Fitting a nanobody to a helix-turn-helix protein

A helical surface that mixes charged, amide and nonpolar side chains poses a chemical problem: a binder must cover the nonpolar groups while compensating any polar group it pulls out of water. The site considered here, on a bacterial helix-turn-helix domain-containing protein, is such a surface, and the binder is a nanobody (VHH). All structures and binding outcomes below are computational estimates, and none has been measured.

Target sequence: MTEAEVTTRARTDRDARPMSRKHLGDFHRVSLTPNEVRAIRRQSGLSQAAFAARYGLNARTLQDWEQGRAQPDGPARAYLLVILREPRAVERALAAKG

Starting nanobody: QVQLVETGGGLVQAGGSLRLSCATSGFTGRILETGWYRQAPGKERELVASINLGRYIRYADSVKGRFTISRDNAKNTISLEMNSLKPDDTAVYYCNIFTSDGPGSDNWGQGTQVTVSS

A model of the two together, with the target as the first chain:
Amino acid sequence: MTEAEVTTRARTDRDARPMSRKHLGDFHRVSLTPNEVRAIRRQSGLSQAAFAARYGLNARTLQDWEQGRAQPDGPARAYLLVILREPRAVERALAAKG
Amino acid sequence: QVQLVETGGGLVQAGGSLRLSCATSGFTGRILETGWYRQAPGKERELVASINLGRYIRYADSVKGRFTISRDNAKNTISLEMNSLKPDDTAVYYCNIFTSDGPGSDNWGQGTQVTVSS
């Protein structure tokens, strides 16, 4: 747990299960849940429509992800995580085509 | 229903420190996002610090190195340690959570006033 004083480290990380790499792999390869997609959007403070417009997503697709009617595929998941981590870089790259 | 109660604000001289605390209750599921926001008179509410997806911590540029966000899941509290306070940090501070089991984004409490005198 390197990013904060979050106390969720109470979970054991002893070798009671296959290496954390396998569990991390499962997390990295599992699509984001509806509320996880919403949490990423909430950080921006934008509505579904505004978020979709800013980041070049289809607004209906984003709505479907947040309501659980569809799931982001691998590339979409990766893009959402990049938006979460580096929103300014994404916005700058998208706006450069001005 | 989700309830958020912010405490710990007050009047402090520039260079001083405060610790804000947010008691959370009435939610189910896991906390996916927690954050501290602030709103100065005549300005929009802005993010101060957040923990997203349990591991991605973000600070506003104006507070990096001075503020530290933390979460205690056992006590359902979210804290903001504020050091080296500046007059520009004067605002009402709000906490917020968002959970795996439902909407939490519209639950704002009364906030806690932080006033930093020069």

Residues are numbered sequentially along each chain, not by an antibody scheme. Each step makes one swap in the working design, meaning the best design so far.

1. Binder Arg58, in the CDR2 loop, is swapped to Lys. The arginine hydrogen-bonds to the backbone of target Leu84 and Arg85 and rests against Pro87. Compared with the working design, the variant is predicted to be equivalent. The binder shifts, and the lysine only grazes target Gln43, which suggests that those backbone bonds are dispensable. Arg58 stays.

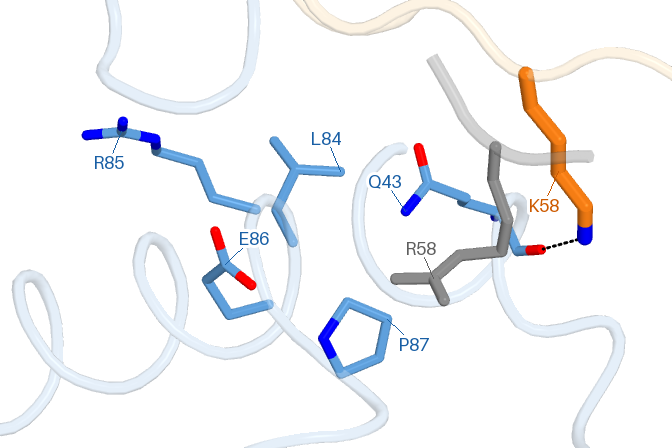
Arg58 to Lys, with the old side chain gray, the new one orange, and target residues including Gln43, Leu84, Arg85 and Pro87 blue. Only one of the repeated predictions is pictured each time, with dashes for its possible hydrogen bonds; the text goes by what most predictions agree on, which may be fewer bonds.

2. Binder Leu32, in CDR1, is swapped to Gly. The leucine lies against target Asn35 and Glu36. This swap is predicted to disfavor binding. No reliable bound arrangement emerges, so the reason must be inferred: glycine removes the side chain covering this part of the helix and may also loosen the loop. Leu32 is kept.

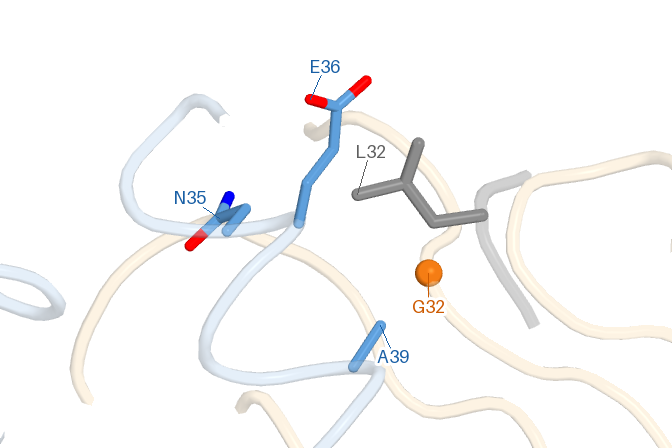
Leu32 to Gly, with the variant laid onto the earlier design's pose beside target Asn35, Glu36 and Ala39.

3. Binder Glu33, in CDR1, is swapped to Phe. The glutamate lies along target Arg42 and forms a salt bridge with it. The prediction makes this variant likely a better binder than the working design. The binder repositions, and the ring settles against target Gln43. A salt bridge must repay the cost of stripping water from its charges, and here an aromatic face may be the better bargain. Phe33 is carried forward.

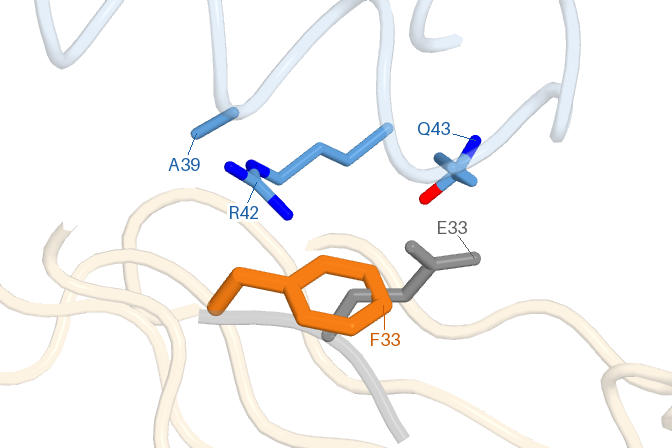
Glu33 to Phe, shown with target Ala39, Arg42 and Gln43.

4. Binder Asn52, in CDR2, is swapped to Trp. The asparagine hydrogen-bonds to target Gln43 and the backbone of Ala39, and sits against Ala39 and Leu84. The predicted outcome for binding is a large decline. The variant cannot be placed on the target with confidence, plausibly because an indole is too bulky for the space. Asn52 remains.

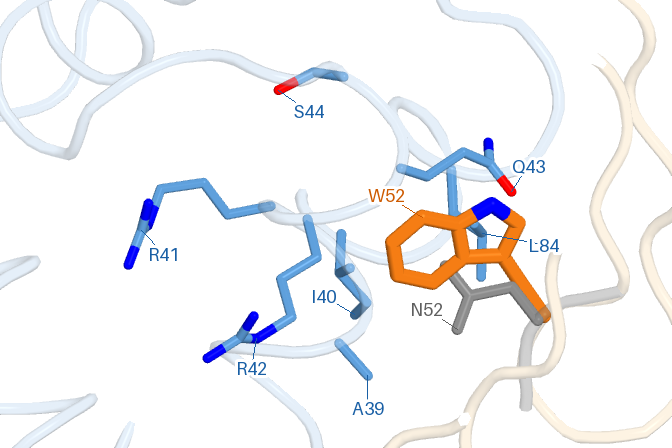
Asn52 to Trp, with the variant laid onto the earlier design's pose near target Ala39, Ile40, Gln43 and Leu84.

5. Binder Arg30, in CDR1, is swapped to His. In the working design the arginine forms a salt bridge with target Glu36. For this variant, predicted binding persists about unchanged. The pose moves, leaving the histidine in faint contact with target Asp13. The salt bridge therefore seems to bring little net benefit. Arg30 stays.

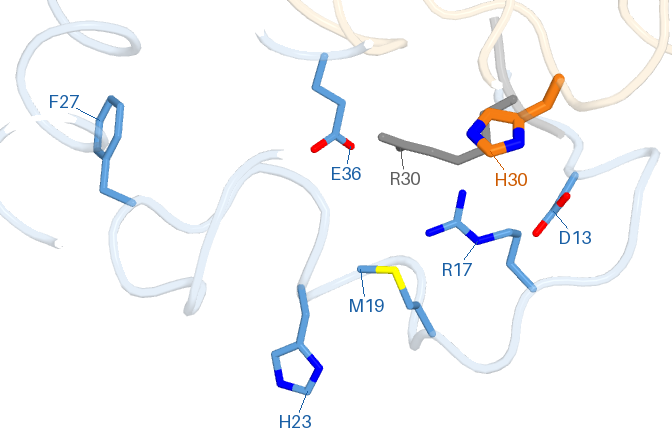
Arg30 to His, among target residues including Asp13, Phe27 and Glu36.

6. Binder Tyr56, in CDR2, is swapped to Gln. The tyrosine leans on target Leu84 and Arg85. Against the working design, the variant is computed to bind worse. It yields no dependable pose. A flexible polar amide is probably a poor substitute for a broad ring that can cover a leucine and the hydrocarbon stem of an arginine. Tyr56 is retained.

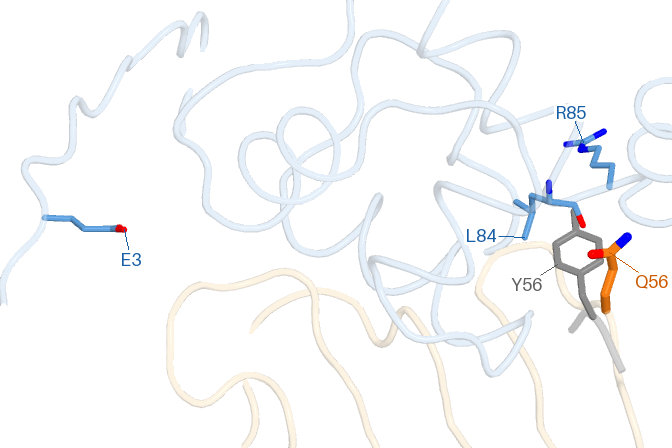
Tyr56 to Gln, shown with target Glu3, Leu84 and Arg85.

7. Binder Asn52 is swapped to Gln. The asparagine contacts target Ala39, Gln43 and Leu84, and the swap lengthens it by a methylene group. This change is predicted to disfavor binding strongly, and no convincing complex is found. Since the amide is preserved, the likely trouble is reach: even a little extra length may be hard to accommodate. The working design is unchanged.

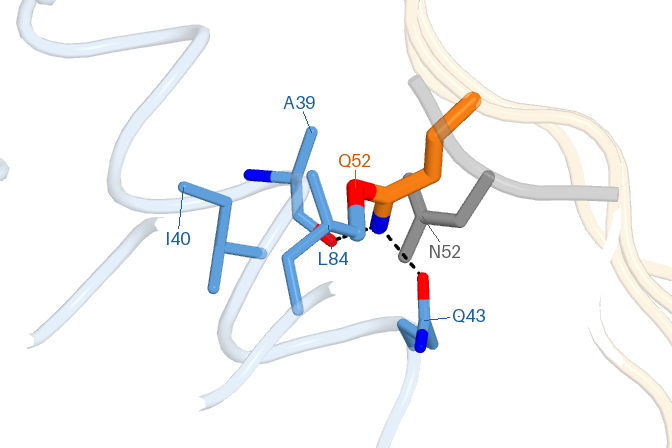
Asn52 to Gln, shown with target Ala39, Ile40, Gln43 and Leu84.

8. Binder Asn52 is swapped to Phe, putting a nonpolar ring where the amide meets target Ala39, Gln43 and Leu84. The variant is expected to be a far poorer binder than the working design. Its position on the target is left uncertain. Alanine and leucine are suitable neighbors for a hydrophobic group, so size again seems the likelier obstacle. The swap is dropped.

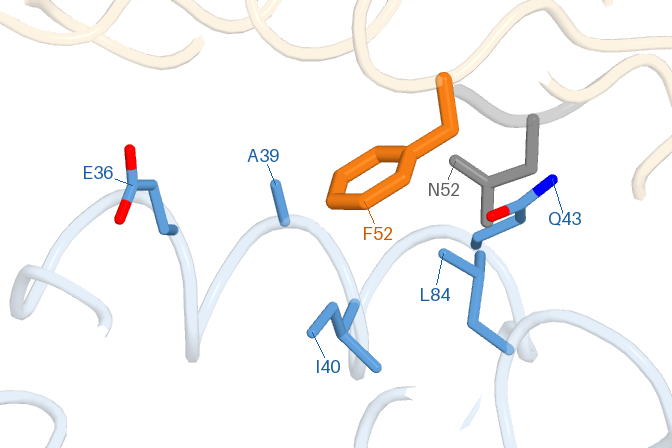
Asn52 to Phe, shown with target Glu36, Ala39, Ile40, Gln43 and Leu84.

9. Binder Arg55, in CDR2, is swapped to Phe. At this stage the arginine has no consistent contact with the target. The predicted outcome for binding is essentially no change. The phenylalanine finds no lasting partner either, although the pose shifts and binder Asp106 loses a salt bridge to target Arg42. Position 55 appears peripheral in this design, and Arg55 stays.

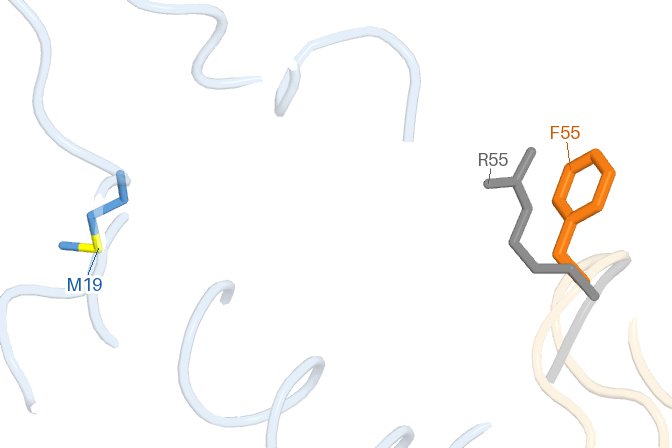
Arg55 to Phe, shown with target Met19.

10. Binder Phe98, in CDR3, is swapped to Asp. The ring lies across target Asn35, Arg38 and Ala39. For this variant, modelled binding improves. In a shifted pose, the aspartate forms salt bridges with target Arg38 and Arg42 and also nestles against Arg42. Elsewhere, binder Phe33 gains contact with target Ala39, the backbone of binder Thr99 hydrogen-bonds to target Asn35, and binder Asp106 gives up its bridge to target Arg42. The two arginines lie one helical turn apart, and a carboxylate that reaches both probably suits them better than a ring does. Asp98 joins Phe33 in the working design.

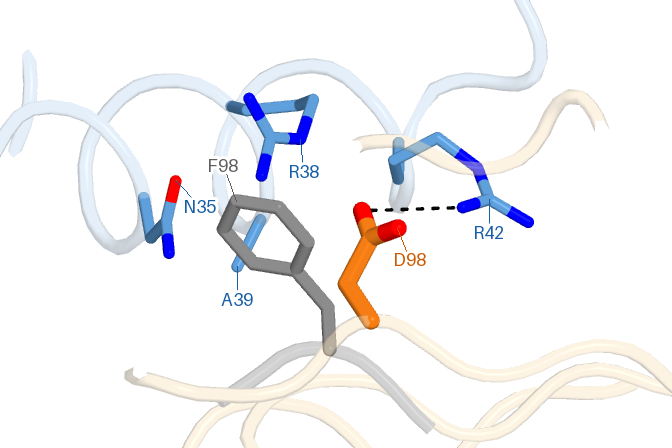
Phe98 to Asp, shown with target Asn35, Arg38, Ala39 and Arg42.

11. Binder Ser105, in CDR3, is swapped to Gly. The serine hydrogen-bonds to target Arg42. Relative to the working design, predicted binding is equivalent. The binder adjusts, and the glycine merely brushes target Arg38 and Arg42. With binder Asp98 available as a partner for that arginine pair, the serine's bond may be redundant. Ser105 is kept.

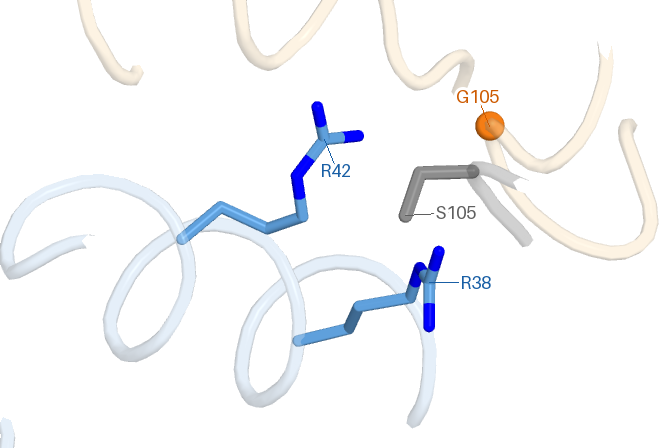
Ser105 to Gly, shown with target Arg38 and Arg42.

12. Binder Asn52 is swapped to Phe, now with Asp98 present. The asparagine sits against target Ala39, Gln43 and Leu84, hydrogen-bonding to Gln43 and the Ala39 backbone. The swap is predicted to disfavor binding. This time the ring finds a place against target Ala39, Ile40, Gln43 and Leu84, in a shifted pose. Binder Ser50 and the backbone of binder Tyr56 gain hydrogen bonds to target Gln43, while binder Leu53 comes away from target Leu84. The ring seems to fit only by disturbing the packing around it, so new contacts need not add up to a better interface. The swap is not adopted.

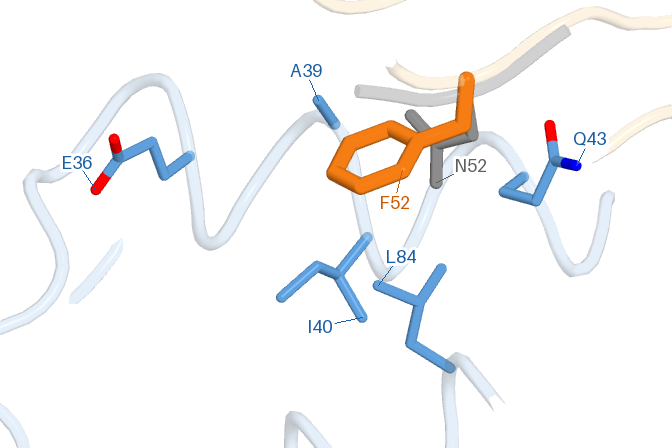
Asn52 to Phe, with target Glu36, Ala39, Ile40, Gln43 and Leu84 drawn.

13. Binder Leu32 is swapped to Tyr. The leucine still covers target Asn35 and Glu36. The variant is expected to be on par with the working design. Tyrosine covers the same residues as the pose shifts. Binder Leu53 and Pro103 gain contacts with target Glu36 and Arg38, respectively, but binder Asp98 loses its bridge to target Arg38, and binder Thr99 and Ser100 lose their backbone bonds to target Asn35. These changes may roughly cancel. Read with step 2, this suggests that position 32 needs some bulk but tolerates different shapes. Leu32 stays.

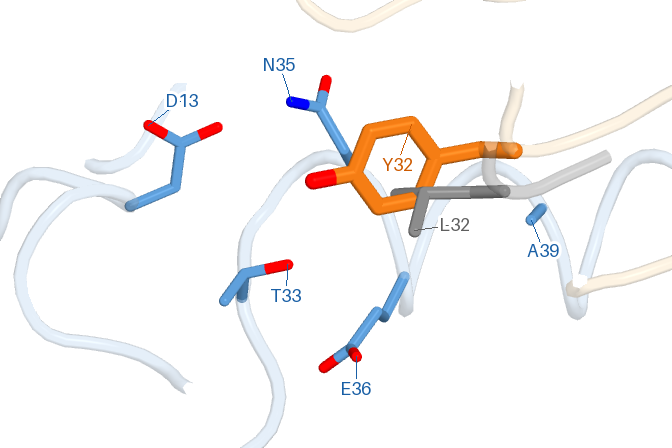
Leu32 to Tyr, among target residues including Asn35, Glu36 and Ala39.

14. Binder Arg55 is swapped to Met. In the current working design the arginine rests on target Phe27. The computed outcome for binding is a decline. The pose moves, and the methionine holds no stable contact with the target. Losing the positive charge may matter in this design, though the contacts do not establish a cause. Arg55 is retained.

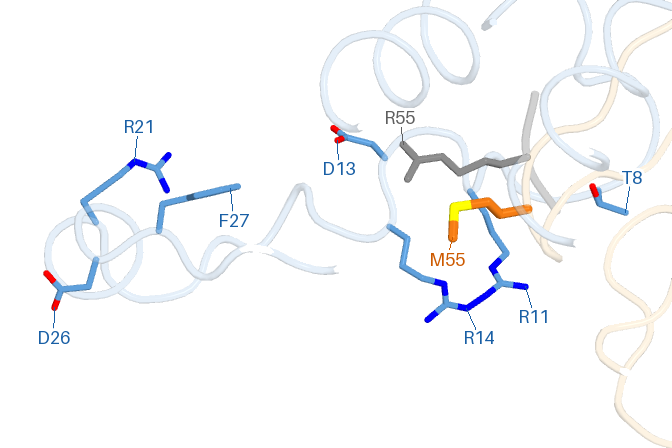
Arg55 to Met, among target residues including Asp13, Asp26 and Phe27.

15. Binder Arg55 is swapped to Lys, again replacing the side chain that rests on target Phe27. For this variant, binding is predicted to persist about unchanged. The pose shifts, and lysine, like methionine, has no regular partner, so the lost Phe27 contact cannot alone explain step 14. Charge might, but uncharged phenylalanine is tolerated in the earlier design of step 9, so any such preference would depend on context. Arg55 stays.

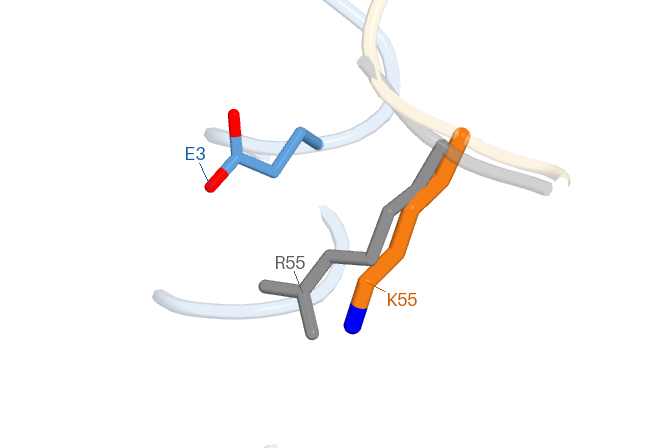
Arg55 to Lys, with the old binder laid onto the new pose and target Glu3 drawn.

16. Binder Asn52 is swapped to Thr. The asparagine touches target Ala39, Gln43 and Leu84, with hydrogen bonds to Gln43 and the Ala39 backbone. The prediction makes this variant likely a far better binder than the working design. In an adjusted pose, threonine fits against the same residues without those hydrogen bonds, and binder Leu53 gains contact with target Glu36. Since Trp, Gln and Phe are all larger than Asn and all fare worse, a compact fit seems to matter more here than the amide's bonds. Thr52 is carried forward.

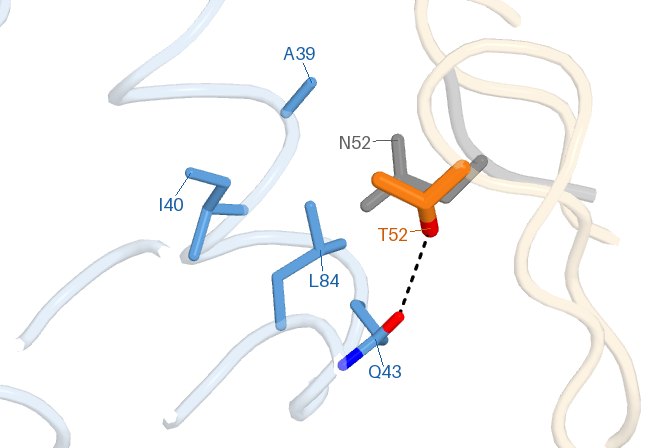
Asn52 to Thr, shown with target Ala39, Ile40, Gln43 and Leu84.

The best design overall combines Glu33 to Phe, Phe98 to Asp and Asn52 to Thr. It is predicted to bind far better than the starting nanobody, and its interface is modelled with confidence.

Final nanobody: QVQLVETGGGLVQAGGSLRLSCATSGFTGRILFTGWYRQAPGKERELVASITLGRYIRYADSVKGRFTISRDNAKNTISLEMNSLKPDDTAVYYCNIDTSDGPGSDNWGQGTQVTVSS

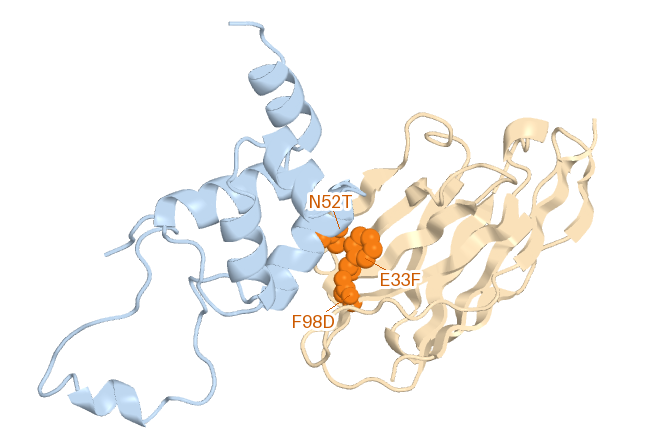
The whole final complex, with the target pale blue, the binder pale orange, and the side chains that differ from the start as orange spheres.

Against this target, the predictions favor a compact threonine at binder position 52, fitted against target Ala39, Gln43 and Leu84, and a carboxylate at binder position 98, facing target Arg38 and Arg42. At binder position 33 they prefer an aromatic ring to glutamate, even though the ring ends up against target Ala39 and Arg42, so an acid near an arginine is not automatically the better choice. They also favor a substantial side chain, Leu or Tyr, at binder position 32 over target Asn35 and Glu36, and the ring of binder Tyr56 over target Leu84 and Arg85. Binder Leu53 adds packing, and the CDR3 backbone hydrogen-bonds to target Asn35, though neither contribution is tested alone.

The predictions are more forgiving of the swaps tried at binder positions 30, 58 and 105. They argue against glycine at 32, glutamine at 56, methionine at 55 once Asp98 is present and, most strongly, a long or bulky side chain at 52.